# A minibinder against a Gfo/Idh/MocA family protein

The surface this binder covers is a set of helices and a neighboring loop on a Gfo/Idh/MocA family protein from Lachnospiraceae, with aliphatic and aromatic side chains lying among charged ones. All structures and binding effects described here come from computation, and none is a laboratory measurement.

Target sequence: MEAFAYQHSPYLTAIREEIEQGVIGDIRYMESAYITSDYNKENIRMRKETLGGCTYDLGVYNTSLILRILGEEPESVSAIAEFSEEKVDTLTSVILKYKDGKKAAFSCGMTLATDLDRHIDRFEIQGTKGSIKGTGFEFNGDGELSYTITRFDGNEEVKKVTVPQNYRLEVEQLGRCVAGEEVPAVTKEFSLANARMIDQILKEIVYRRK

Starting binder, 72 residues: QELRELLREAAGIGLNAFVVVLRMLFNFAGVNENILFQLRQIARDFQASDDPDERESGRVLAEILEDYEANN

Modelled complex:
């Protein structure tokens, strides 16, 4: 069974449908970034003893997106990080390598951001026939999101997706699934796969717990 | 039931994985009163476990829930 935390987001659903229809061919590379300036020592209740830092707090969005789009766990992981004095990572960069040779990469950070929203989330997906790029992959509220398809013939197309206020529905559906009433939006298998990916990253950056 | 089983398997992988699953729950799905009730029961049960790794995961969950309640 396959389910994603974003499965009820029409934005990510639309992007998955483009890929399934072969619009960009076969995926060969994927990249994302999730960078904020929201680091706060008091909010670091996820500090080292409660496993704080940007990989835990932000990188889970990157790995979830990549896992959702690629549909498989990497064969190997390489990662590097910068650490605060509290020994949590504040900027982490990751390369994911897959058995068939495709790659993914991402960075997450919590002490940076250069835009007015103090929040950068972007992705790009590169295939054999074109690419898809977008922002807002973390967003599960309401609004209008867009993604751009660029084909190798130079054709570009901007697609817009209205995302209804459905974060409540995702919460309600998860509640029903954990009560045994419905197929979960986030399966156990997806959650554990993400957890394994994050665990590998934390080992690669030599994240130390007390 | 499914939540408890998920958290137990994550704790079996390690504390890192356990915390990741919790962050996925809070960040992606959100937490309502029914889920909070289940998490409190799981934290209590895990802290009473014969498995020291499960006890540590339960302790961390209890701390996370206390912080959540203090800010909400």
């Amino acid at each position: 069974m396959e389910a994603f935390a974003y499965q009820h987001s029409p934005y990510l659903t639309a992007i998955r449908e483009e890929i399934e229809q072969g619009v960009i061919g076969d995926i060969r590379y994927m990249e994302s970034a999730y960078i904020t300036s929201d680091y706060n020592k008091e909010n670091i209740r996820m500090r080292k003893e409660t496993l704080g830092g940007c990989t835990y707090d932000l990188g889970v969005y990157n790995t979830s997106l990549i896992l959702r789009i690629l549909g498989e766990e990497p064969e190997s992981v390489s990662a590097i990080a910068e650490f605060s004095e509290e020994k949590v990572d504040t900027l982490t960069s990751v390369i994911l390598k897959y058995k068939d040779g495709k790659k993914a990469a991402f960075s997450c950070g919590m002490t940076l951001a250069t835009d007015l929203d103090r929040h950068i989330d972007r992705f790009e997906i590169q295939g054999t026939k074109g690419s898809i790029k977008g922002t807002g992959f973390e967003f599960n509220g309401d609004g209008e999101l867009s993604y751009t398809i660029t084909r190798f013939d130079g054709n570009e197309e901007v697609k817009k997706v209205t995302v209804p206020q459905n974060y409540r529905l995702e919460v309600e559906q998860l509640g029903r699934c954990v009560a045994g009433e419905e197929v979960p939006a986030v399966t156990k298998e997806f959650s554990l796969a993400n957890a394994r990916m994050i665990d590998q990253i934390l080992k690669e950056i030599v994240y130390r717990r007390k | 039931q499914e939540l408890r089983e998920l958290l137990r398997e994550a704790a079996g992988i390690g504390l890192n994985a356990f915390v990741v699953v919790l962050r996925m729950l809070f960040n992606f799905a959100g937490v309502n009163e029914n889920i909070l009730f289940q998490l409190r029961q799981i934290a209590r049960d895990f802290q009473a476990s014969d498995d020291p790794d499960e006890r540590e995961s339960g302790r961390v969950l209890a701390e996370i829930l206390e912080d959540y309640e203090a800010n909400n």

At the start, the binder's first helix rests against target Lys188 and Leu192. Its second runs across target Leu51, Tyr56, Val60 and Ala195, with binder Asn16 hydrogen bonding to target Tyr56, Asp199 and Arg209. Each candidate is compared with the parent sequence, meaning the best design up to that point.

## The first helix and its neighbors

The first candidate combines leucine 6 to lysine, leucine 25 to phenylalanine and glutamine 38 to arginine, and is predicted to leave the binder less able to bind. Binder Leu6 sits against target Lys188 and Leu192 in the parent, while the other two positions have no consistent target contact. The candidate gives no reliable pose. A lysine beside target Lys188 could be repelled, but no single mutation can be blamed, and all are dropped.

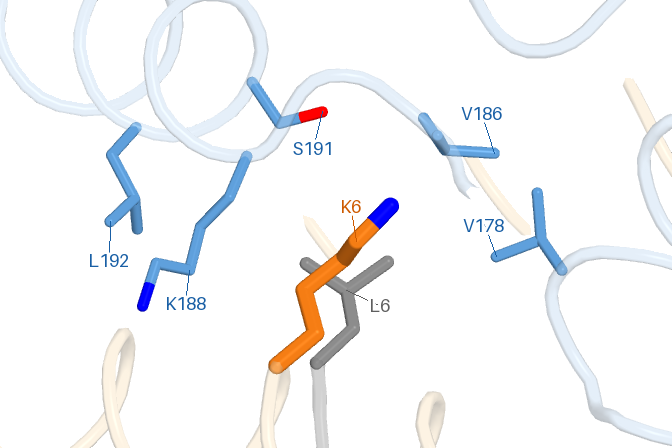
Leucine 6 to lysine near target Lys188 and Leu192, with the old side chain in gray, the new one in orange and target residues in blue. Throughout, dashed lines are the polar contacts of just the one model drawn; the description keeps to bonds found in a majority of the models.

Valine 19 to leucine, phenylalanine 28 to tyrosine and glutamate 63 to tyrosine together perform on par with the parent in the predictions. Binder Leu19 keeps target Leu51 and Tyr56 and also reaches Thr50 and Arg209. Binder Tyr28 hydrogen bonds to target Tyr61, where the phenylalanine simply packed, and position 63 only grazes the target either way. The new contacts bring no net benefit, so the parent stays.

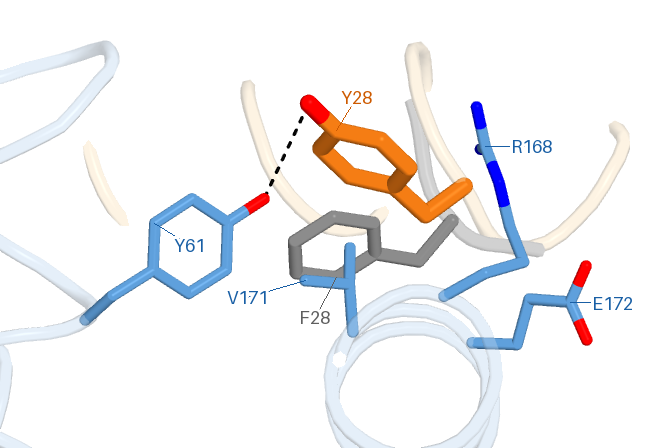
Phenylalanine 28 to tyrosine near target Tyr61 and Val171, with the old binder overlaid on the new pose.

Leucine 6 to glutamine ties with the parent sequence on predicted affinity. The binder's glutamine holds on to target Lys188 but loses Leu192, and the pose shifts so that binder Arg23 and Ile64 pack against target Leu51. Those gains may offset the loss. Leucine is retained.

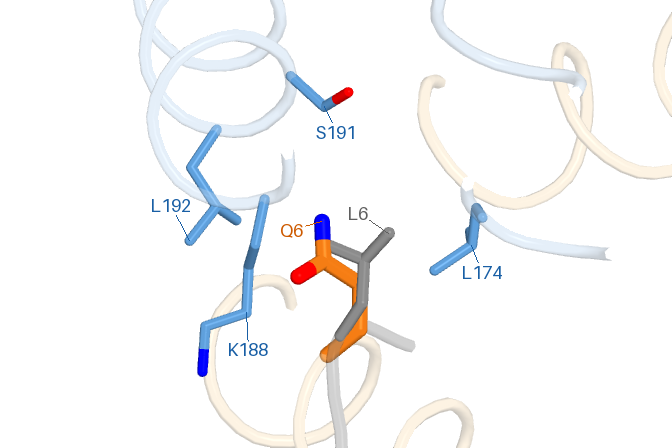
Leucine 6 to glutamine, shown with target Lys188, Ser191 and Leu192.

For glutamate 9 to arginine, the computed result is tighter binding. Binder Glu9 forms a salt bridge with target Lys188, whereas the arginine pairs with target Glu189 and still lies against Leu192. Binder Glu2 takes over the bridge to Lys188, so the gain may come from satisfying both neighboring target charges. This becomes the parent.

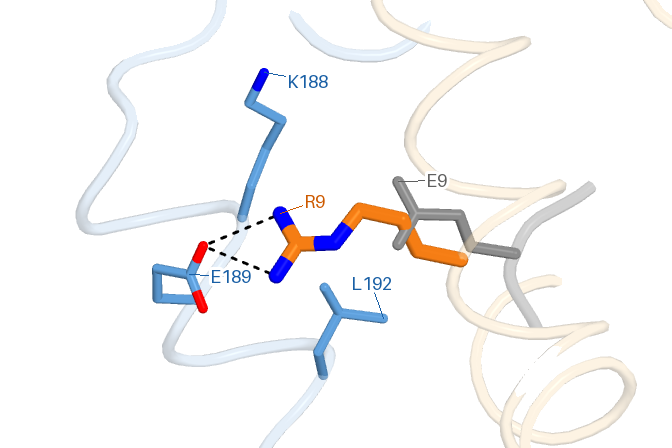
Glutamate 9 to arginine beside target Lys188, Glu189 and Leu192.

Glutamate 2 to proline is predicted to strengthen binding, and is carried forward. The binder gives up that new bridge to target Lys188 and a contact with Val183, and the proline settles against target Cys177 and Gly180. The bridge is evidently dispensable. Proline is often comfortable at the start of a helix, so local rigidity may contribute.

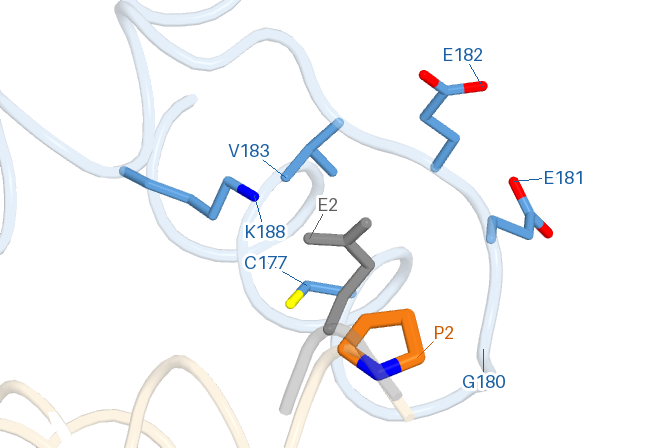
Glutamate 2 to proline, shown with target Cys177, Gly180, Val183 and Lys188.

## The second helix and the surface around target Tyr56

Valine 21 to alanine comes out of the modelling as a large setback and is discarded. Binder Val21 has no persistent target contact, yet without it no dependable pose emerges. The contacts do not explain this, though the valine may support the binder's own fold.

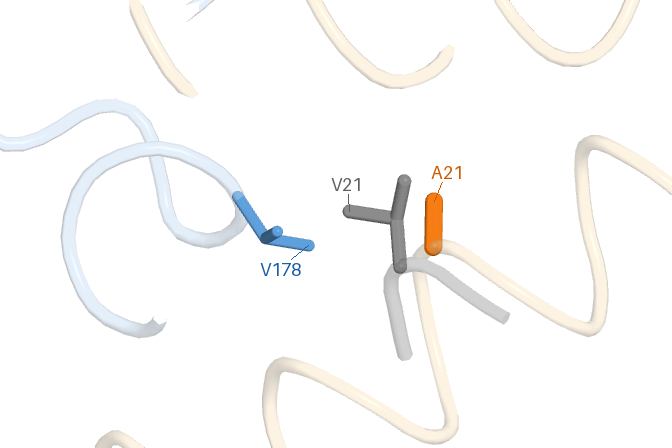
Valine 21 to alanine, shown with target Val178.

Asparagine 27 to glutamate with aspartate 67 to glutamate is expected to leave the binder better able to bind. Neither position holds a steady contact in the current parent. Binder Glu27 now hydrogen bonds to target Tyr61, while Glu67, in the fourth helix, only brushes target Met46. The hydrogen bond is the more obvious explanation, but the mutations are not tested separately. Both are kept.

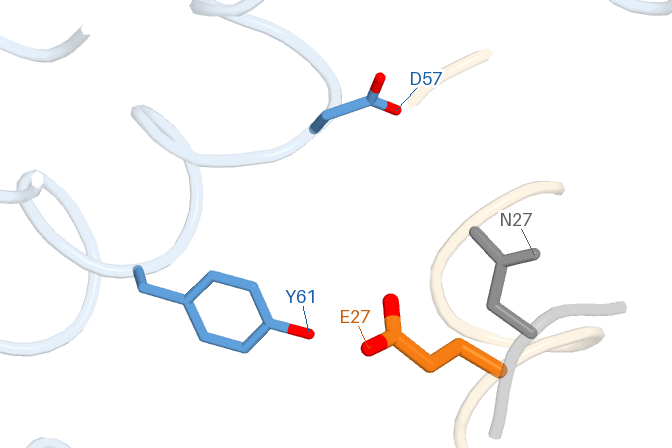
Asparagine 27 to glutamate near target Asp57 and Tyr61.

Valine 20 to alanine plus arginine 23 to lysine performs better than the parent in the predictions, and both are adopted. Binder Ala20 touches the same target residues as the valine: Tyr56, Ala195 and Ile198. Binder Lys23 preserves the arginine's salt bridge to target Asp57, its packing on Tyr56 and its hydrogen bond to the Leu51 backbone, but loses an unfavorable approach to target Arg47. Binder Ile64 also meets target Leu51. Less repulsion, a closer fit of smaller side chains, or both could account for the gain.

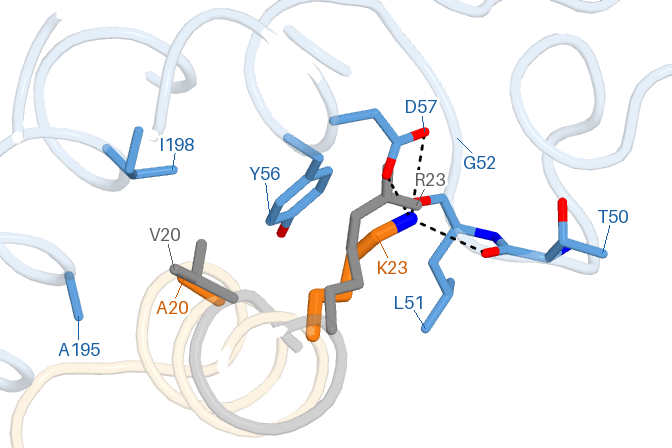
Arginine 23 to lysine and valine 20 to alanine, shown with target Leu51, Tyr56, Asp57, Ala195 and Ile198.

Valine 21 to alanine, now paired with valine 60 to asparagine, loses heavily to the parent on predicted affinity. Binder Val21 skims target Leu174, Ser191 and Ala195 in this parent, and the alanine has no lasting contact. Binder position 60 stays marginal to target Leu51. The pose moves, and binder Asn16 loses a backbone hydrogen bond with target Tyr56. Since Ala21 also fares badly alone, it is the likelier cause. Neither mutation is kept.

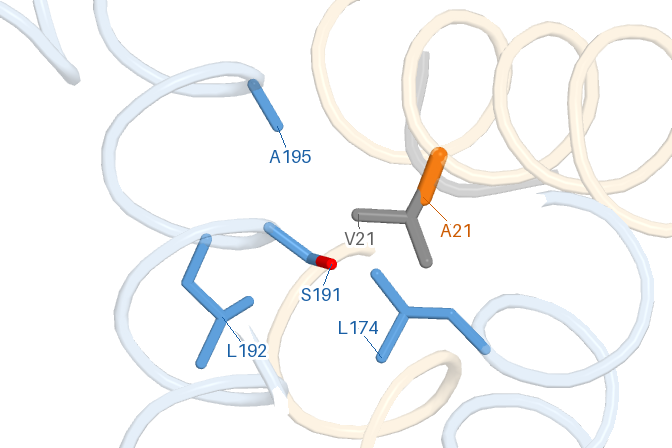
Valine 21 to alanine near target Leu174, Ser191 and Ala195.

For arginine 9 to glutamate, glutamate 27 to leucine and asparagine 32 to aspartate together, the calculation gives tighter binding, and all three enter the parent. In the outgoing parent, binder Glu27 bridges to target Arg45 but also lies near the like charges of Asp57 and Glu172. Leucine removes that conflict, packs against target Tyr61 and makes a backbone hydrogen bond with target Asn140. Binder Glu9 returns to target Lys188, and loop residue 32 stays clear of the target.

The pose also shifts: binder Leu3, Leu6 and Leu25 now meet target Phe4, while contacts with target Leu174 and Val178 are lost. Credit cannot be divided, so this does not show that glutamate beats arginine at position 9.

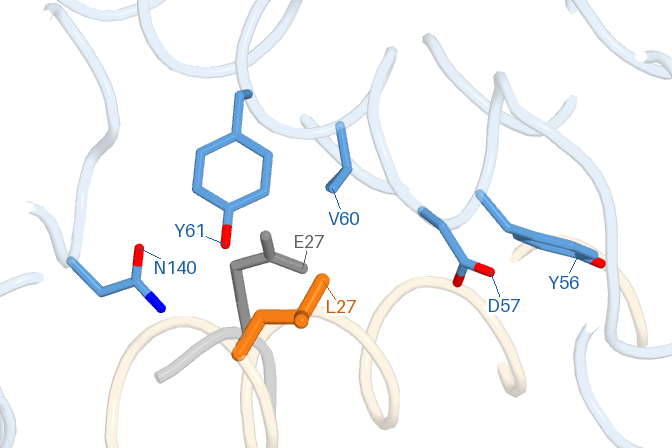
Glutamate 27 to leucine near target Asp57, Tyr61 and Asn140, with the old binder overlaid on the new pose.

## The surface around target Ser191 and Phe4

Methionine 24 to tyrosine weakens predicted binding and is set aside. Binder Met24 nestles among target Val60, Ser191, Asn194 and Ala195, whereas the tyrosine packs only against Phe190. Binder Leu27 also loses target Tyr61, and binder Phe28 loses target Ser64. A rigid ring probably cannot follow a space that suits a flexible chain.

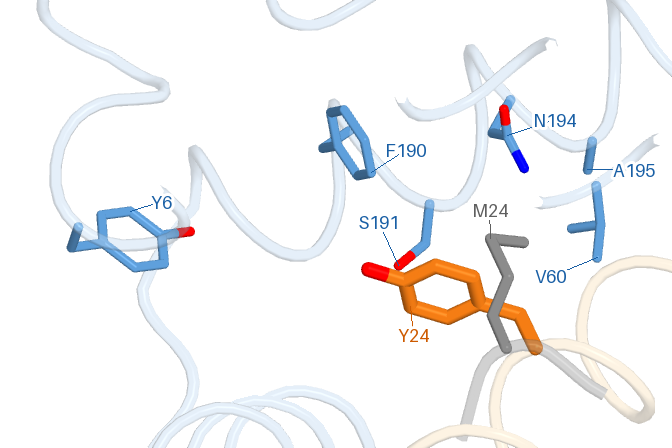
Methionine 24 to tyrosine among target Val60, Phe190, Ser191, Asn194 and Ala195.

Leucine 6 to tyrosine amounts to a large predicted setback, so leucine stays. Binder Leu6 fits between target Phe4, Lys188, Ser191 and Leu192. The tyrosine trades Phe4 and Ser191 for Val178, and in the shifted pose binder Leu3 leaves target Phe4 and binder Met24 leaves target Ser191. Since glutamine is tolerated in an earlier parent, bulk seems a likelier problem than polarity.

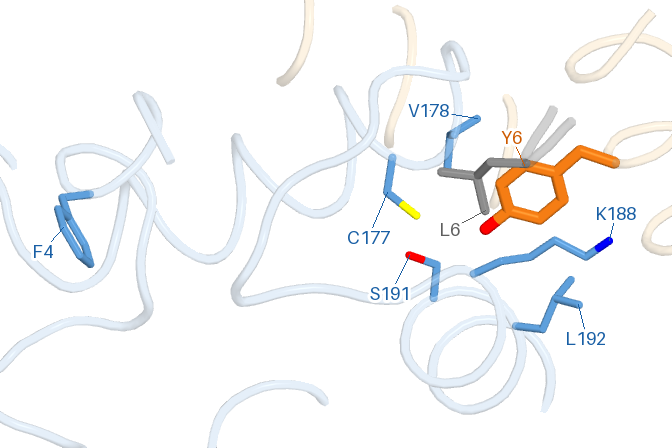
Leucine 6 to tyrosine, shown with target Phe4, Val178, Lys188, Ser191 and Leu192.

Leucine 6 to isoleucine with glycine 30 to proline is expected to leave the binder far less able to bind, and both are rejected. Like the tyrosine, binder Ile6 exchanges target Phe4 and Ser191 for Val178 as the pose moves. Binder Pro30 loses the glycine's faint contact with target Arg168. Isoleucine's branching near the backbone may fit poorly, or proline may distort the binder's loop, and this pair cannot separate the two.

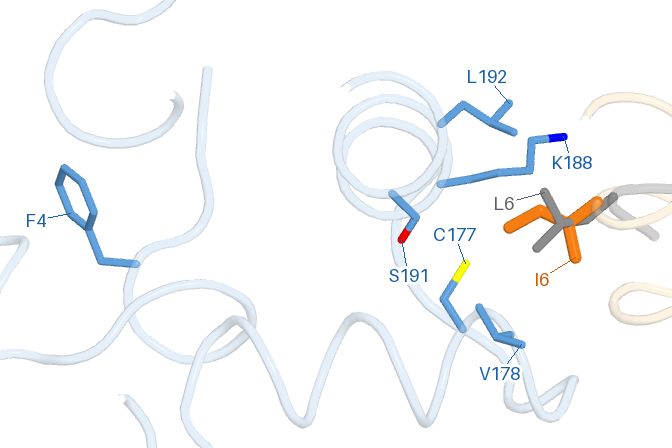
Leucine 6 to isoleucine near target Phe4, Val178, Lys188 and Leu192.

## The loop around target Leu51

Lysine 23 to methionine with glutamate 63 to lysine performs about as well as the parent in the predictions, and the parent stands. Binder Met23 packs against target Leu51 and Tyr56. It gives up the lysine's backbone hydrogen bond and bridge to target Asp57, but also escapes the nearby positive charge of target Arg45. Binder Lys63 swaps a bridge to target Lys48 for contact with Thr50. Packing and reduced repulsion may compensate for the lost polar bonds.

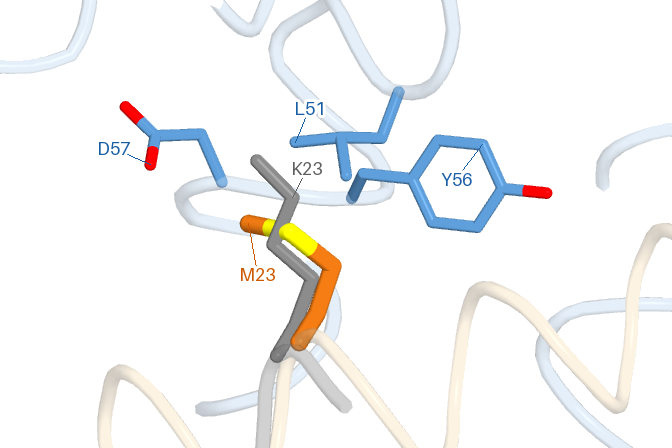
Lysine 23 to methionine beside target Leu51, Tyr56 and Asp57.

Valine 19 to aspartate loses to the parent on predicted affinity and is not kept. The binder's aspartate still touches target Leu51 and Tyr56 and adds a salt bridge to target Arg209. However, the pose shifts, and the binder loses packing on target Phe4 and the hydrogen bond to Asn140. Pressing a charge against nonpolar side chains probably costs more than the bridge returns, consistent with leucine being tolerated here.

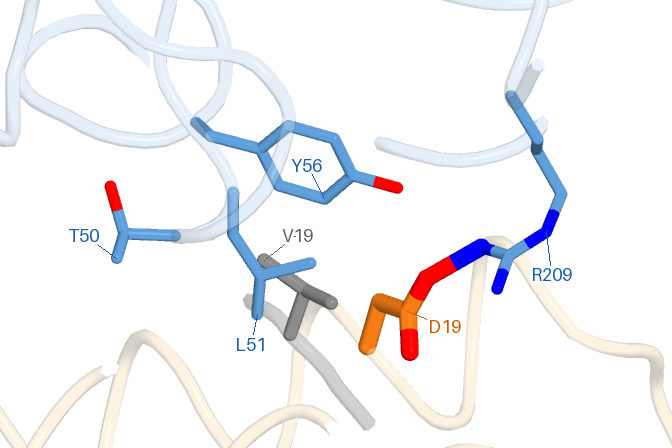
Valine 19 to aspartate near target Leu51, Tyr56 and Arg209.

## The whole interface

The best design has a confidently modelled interface and is predicted to bind far better than the start. It carries Pro2, Ala20, Lys23, Leu27, Asp32 and Glu67, with position 9 back at glutamate.

Final binder: QPLRELLREAAGIGLNAFVAVLKMLFLFAGVDENILFQLRQIARDFQASDDPDERESGRVLAEILEEYEANN

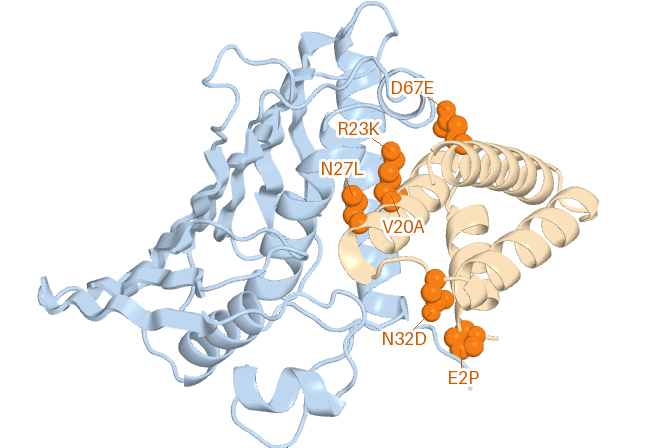
The final complex, with the target in pale blue, the binder in pale orange and side chains that differ from the start as orange spheres.

The predictions favor a largely nonpolar second helix. It needs an aliphatic residue at binder position 19 against target Leu51 and Tyr56, and a flexible methionine at 24 near target Val60 and Ala195. Alanine at 20 and leucine at 27 suit it too, though each arrives with other mutations. Binder Phe28 lies against target Tyr6, Tyr61 and Phe139. On the first helix, leucine at 6 fits beside target Phe4 and Leu192.

Polar contacts complete the modelled interface. Binder Asn16, which is never varied, hydrogen bonds to target Tyr56 and Asp199, and binder Lys23 pairs with target Asp57, although methionine appears workable there. Binder position 9 can pair through either charge, with target Lys188 or Glu189.

The predictions argue against tyrosine at binder positions 6 and 24, aspartate at 19, and isoleucine at 6 combined with proline at 30. They also argue against shrinking binder Val21, however little of the target it touches.